Biochemist: The target is a DUF1971 domain-containing protein from Rhodobacterales, with this sequence: MTDMLPKNAVHYATSRFTHETLPDKLRKDHSTKAGVWGLLVVQSGELLLRREDKEDFVITAGEVAVFAPQEVHSIEAMDNVEFEVQFHRQEAPDAA

The starting nanobody, numbered sequentially along its chain, is: QVQLVESGGGLVQAGGTLKLSCAASGSTSSILAMAWYRQAPGKQRELVASIVINGNTYYADSVKGRFTISKDNAENTLYLRMNSLKPEDTAVYYCKANAFEGGRNQLYWGQGTQVTVSS

The structures, and every verdict on whether a mutation helps binding, hurts it or leaves it alone, are computed rather than measured.

What does G103I do in the binder's CDR3?

Structural biologist: It is predicted to be deleterious. The backbone of G103 hydrogen bonds to the target's D3 backbone and to R51, whereas the isoleucine variant cannot be placed reliably. A branched side chain may hinder that close approach.

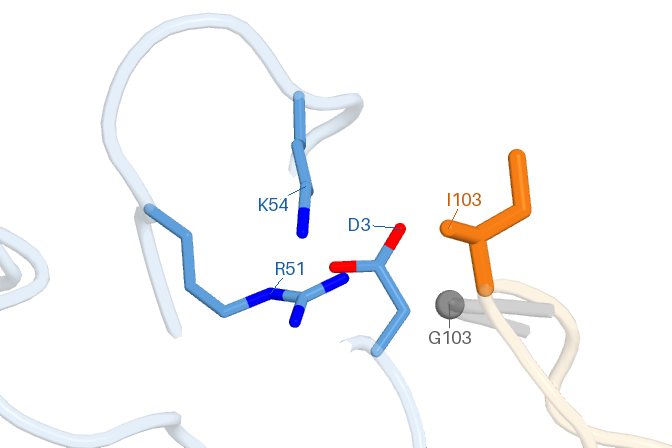
G103I overlaid on the reference pose near target D3, R51 and K54, with the old side chain gray, the new one orange and target residues blue. Dashes in these pictures mark polar contacts in a single prediction; the text goes by what most predictions agree on, which may be fewer bonds.

Biochemist: What about Y58K, in CDR2?

Structural biologist: This is expected to be a stronger binder, and it becomes the reference. Y58 lies against the target's V41, Q43 and E84 and hydrogen bonds to E84 and Q86; lysine keeps only the Q43 contact. In CDR3, however, K96 gains a salt bridge to target E63, F100 reaches W37, and G102 pairs its backbone with D3. Removing the ring may let the nanobody settle differently.

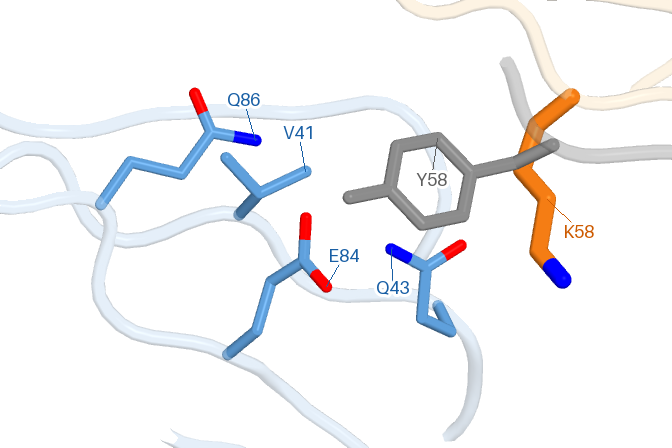
Y58K beside target V41, Q43, E84 and Q86.

Biochemist: How does V52T+N98W fare?

Structural biologist: The pair is predicted to be strongly deleterious. In the reference, V52 of CDR2 touches the target's V64, while N98 of CDR3 rests on E63 and V64 and hydrogen bonds to the V64 backbone. No dependable pose emerges, and this variant alone cannot tell us which mutation is responsible.

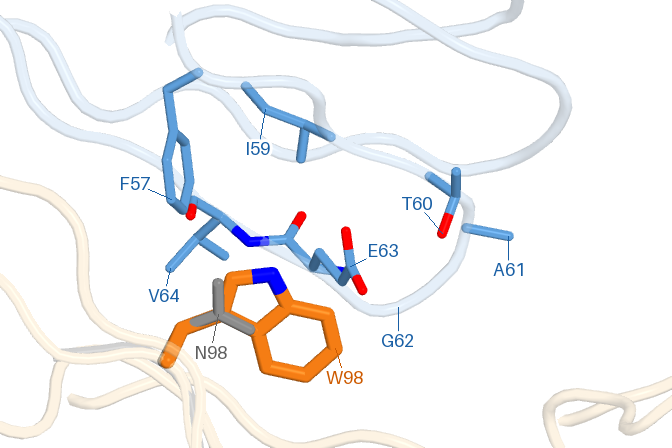
N98W overlaid on the reference pose near target G62, E63 and V64.

Biochemist: And N98W by itself?

Structural biologist: Expect a much weaker binder, again without a reliable pose. Tryptophan is therefore enough for a large predicted loss. Its bulky indole probably suits the target's E63–V64 strand less well than a compact amide does.

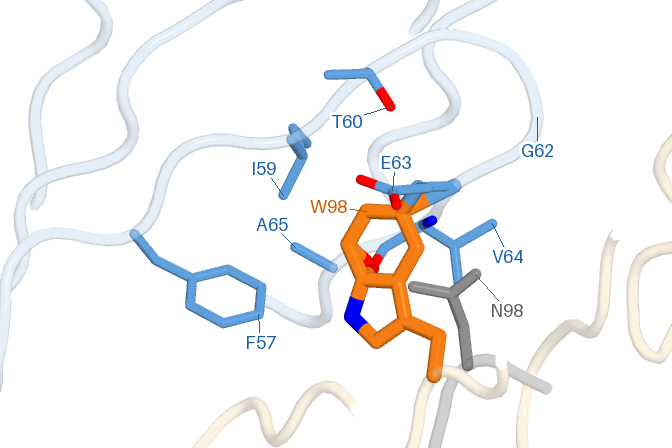
N98W near target F57, E63 and V64.

Biochemist: What happens with N56T in CDR2?

Structural biologist: It is predicted to be neutral, so the reference stays. N56 only grazes the target's Q86, and threonine makes no persistent contact, so little is at stake in this pose.

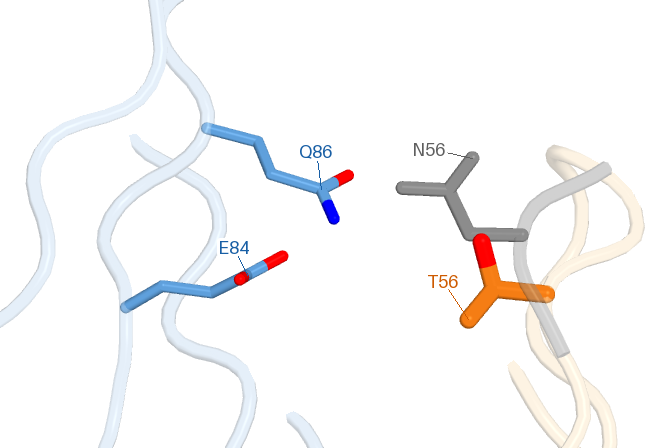
N56T beside target E84 and Q86.

Biochemist: How about L32V, in CDR1?

Structural biologist: The prediction is sharply deleterious. L32 sits against the target's V64, and with valine the binding pose becomes uncertain. Both side chains are hydrophobic, so leucine's longer reach or different branching seems to matter.

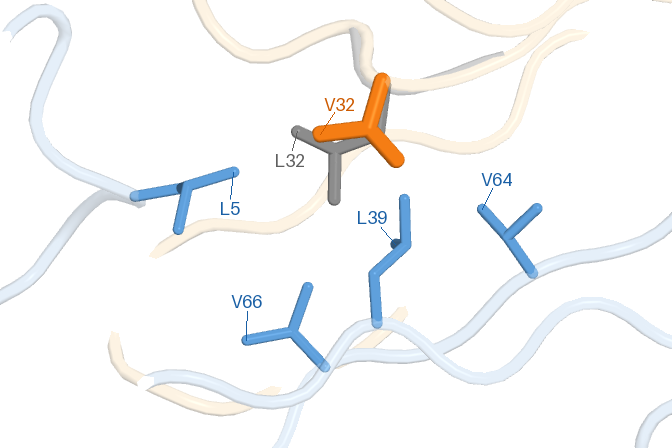
L32V overlaid on the reference pose among target L5, L39, V64 and V66.

Biochemist: Does N56S change anything?

Structural biologist: Predicted binding is essentially unchanged. Like threonine, serine gives up the faint contact with target Q86, suggesting that this reference depends little on position 56.

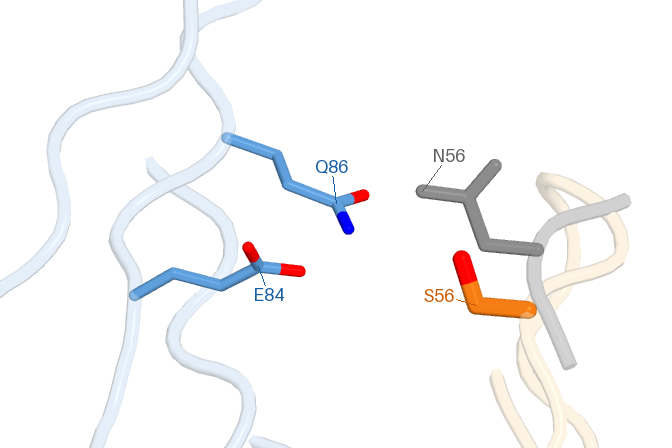
N56S beside target E84 and Q86.

Biochemist: What is the result for S30N+N98W?

Structural biologist: It is expected to be a far weaker binder. Position 30 in CDR1 skims the target's M4 with either residue. W98 retains the E63 and V64 contacts, including the hydrogen bond, and adds G62, while the binder's framework L47 loses target A61. These contacts hardly explain so large a drop, but it matches N98W alone.

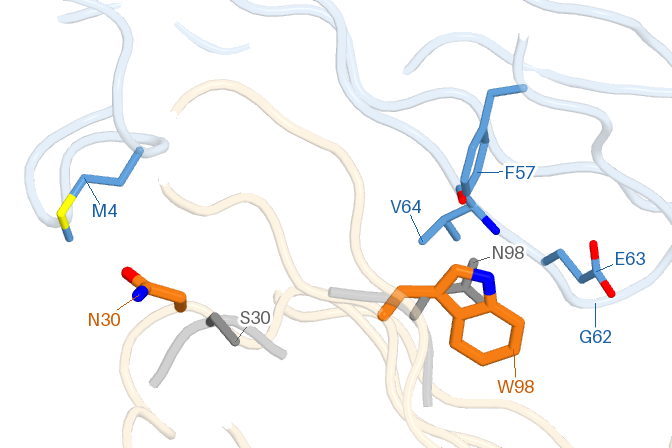
S30N+N98W with target M4, G62, E63 and V64.

Biochemist: And S29E+V52T?

Structural biologist: That combination is predicted to be beneficial, and both mutations enter the reference. In CDR1, S29 hardly reaches the target's M4, but the longer glutamate rests against it. T52 only brushes V41 and V64, where valine sat against V64. Nearby, the binder's N54 gains contact with target H11 and a hydrogen bond to H88, and N56 now hydrogen bonds to Q86. CDR2 may be better seated on these polar residues, though neither mutation can be credited separately.

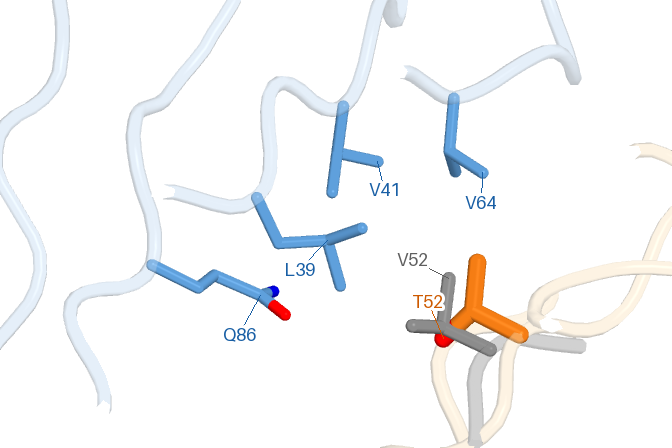
V52T near target L39, V41, V64 and Q86.

Biochemist: What does I53V+F100I do?

Structural biologist: It is expected to bind much more weakly. I53 in CDR2 makes only glancing contact with target L5 and L39, whereas F100 in CDR3 nestles among D3, M4, W37, R51 and V66. The variant has no trustworthy pose. Losing the aromatic ring is the likelier cause, but the two mutations are not separated.

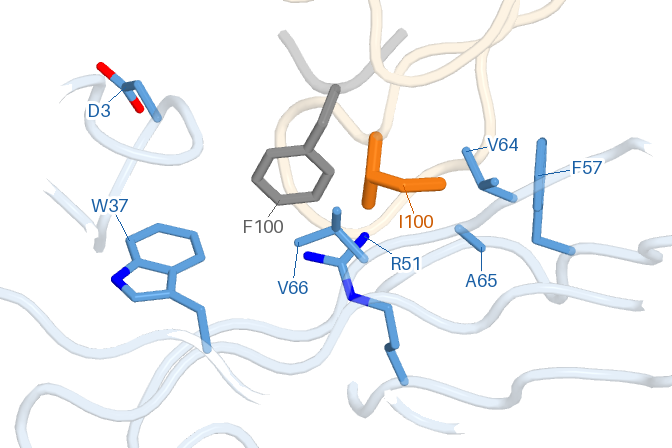
F100I overlaid on the reference pose among target D3, W37, R51 and V66.

Biochemist: How does S30N behave alone?

Structural biologist: It comes out neutral in the prediction and is not kept. Asparagine lightly touches target K7 as well as M4, and the backbone of the binder's E29 gains a hydrogen bond to K7. These contacts seem too peripheral to matter much.

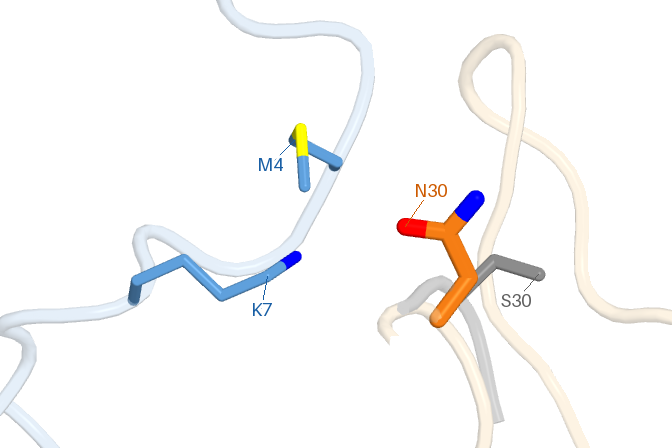
S30N beside target M4 and K7.

Biochemist: What about K58Y, restoring the tyrosine?

Structural biologist: The reversal is predicted to be highly deleterious. K58 now lies along the target's Q43 and hydrogen bonds to its backbone. Tyrosine scarcely meets Q43 and recovers none of its original hydrogen bonds, while the binder's F100 loses target R51. The ring appears ill suited to this pose.

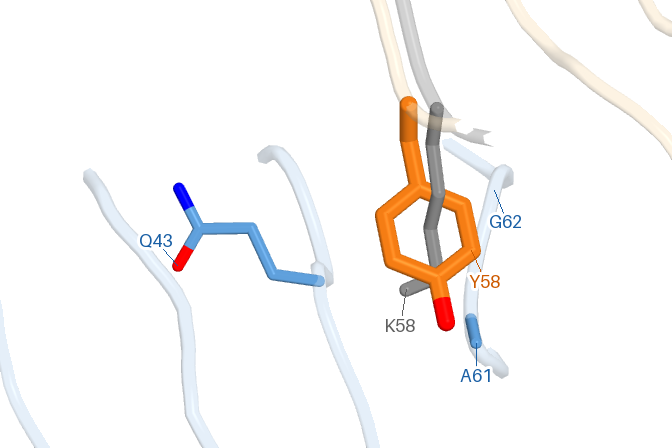
K58Y near target Q43, A61 and G62.

Biochemist: And K58L?

Structural biologist: Leucine is expected to bind about as well as lysine, which stays. It gives up the hydrogen bond but rests on target Q43 and A61. F100 loses R51 here too, so that loss alone cannot explain the tyrosine result. Position 58 apparently needs no positive charge, and may simply prefer an aliphatic chain to a ring.

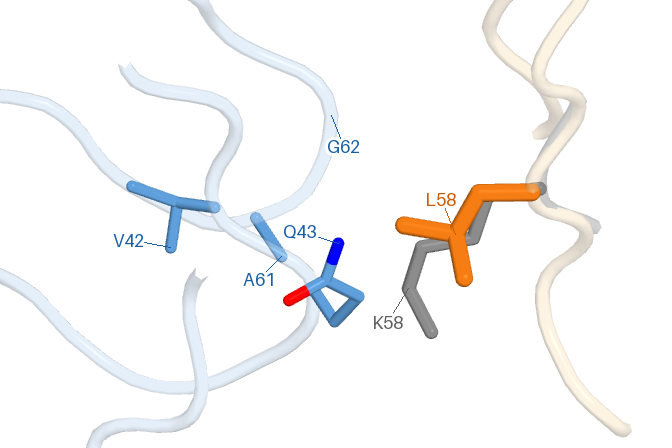
K58L near target V42, Q43, A61 and G62.

Biochemist: What comes of G103P?

Structural biologist: A much weaker binder is predicted. Glycine's backbone bonds to target D3 and R51 give way to an uncertain pose. Proline lacks a backbone NH and restricts the loop; together with isoleucine, it suggests that this spot needs glycine's small size or flexibility.

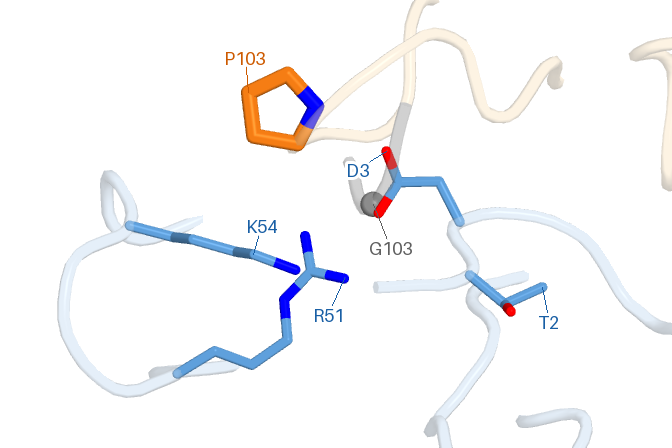
G103P near target D3, R51 and K54.

Biochemist: How does N56T fare on the current reference?

Structural biologist: Here it is predicted to be beneficial, and it is carried forward. Both asparagine and threonine hydrogen bond to target Q86, and the binder's K58 loses its packing against Q43, so the contacts do not explain the gain. The same mutation was neutral before S29E+V52T, so its effect appears to depend on context.

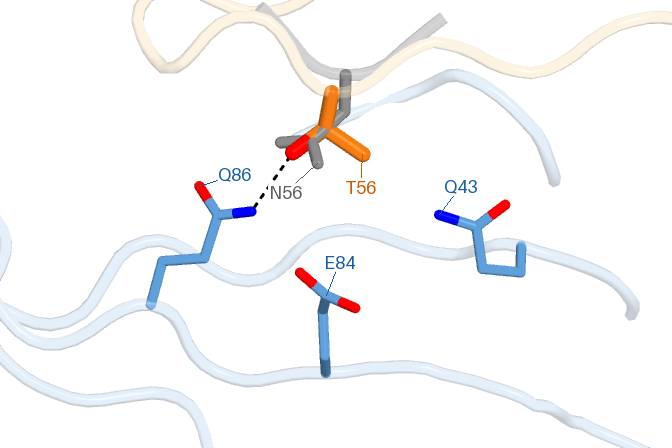
N56T beside target Q43, E84 and Q86.

Biochemist: What about N98E+G102R in CDR3?

Structural biologist: Together they are predicted to be severely deleterious. E98 preserves the contacts with target E63 and V64, and R102 keeps the backbone bond to D3. The binder's K58 regains packing on Q43 and G103 bonds to K54, but packing is lost between K96 and target E63, F100 and R51, and L107 and F57. Glutamate beside E63 may be repelled, or arginine may disturb the loop; either could be responsible.

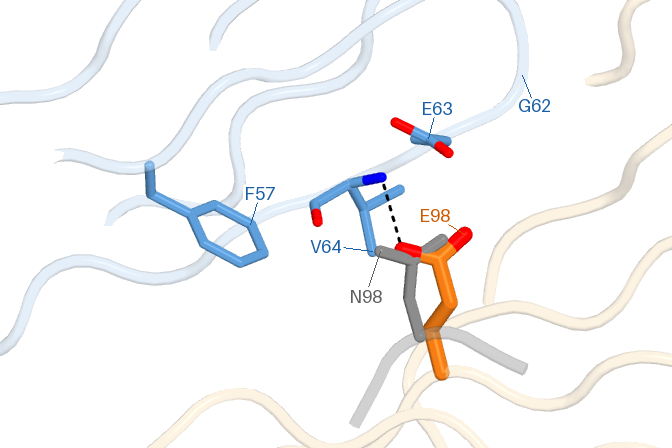
N98E near target F57, E63 and V64.

Biochemist: Which design is best overall?

Structural biologist: The one carrying S29E+V52T+N56T+Y58K. It is expected to be a far stronger binder than the starting nanobody, although its modelled interface is only moderately certain. Its sequence is: QVQLVESGGGLVQAGGTLKLSCAASGSTESILAMAWYRQAPGKQRELVASITINGTTKYADSVKGRFTISKDNAENTLYLRMNSLKPEDTAVYYCKANAFEGGRNQLYWGQGTQVTVSS

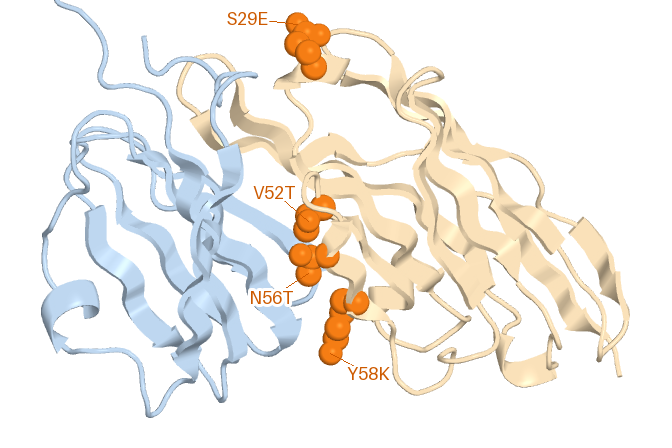
The final complex, with the target pale blue, the binder pale orange and side chains that differ from the start as orange spheres.

Biochemist: So what does this target want from a binder?

Structural biologist: The predictions favor hydrophobic side chains with enough reach: binder L32 against target L5, L39 and V66, and F100 in the patch around M4, W37 and V66. They favor glycine at binder position 103, whose backbone joins that of G102 in bonding to target D3. Along the target's E63–V64 strand, the binder's compact N98 supplies a hydrogen bond and K96 a salt bridge.

In CDR2, the preferred arrangement has small polar residues, with N54 and T56 bonding to target Q86 and N54 also to H88, plus lysine or leucine at 58 beside Q43. Binder E29 on target M4 and T52 on V41 are supported as a pair, while position 30 tolerates serine or asparagine.

The predictions argue against valine at binder position 32, tyrosine at 58, tryptophan at 98, and isoleucine or proline at 103. I53V+F100I and N98E+G102R are also best avoided, although the evidence applies only to each pair.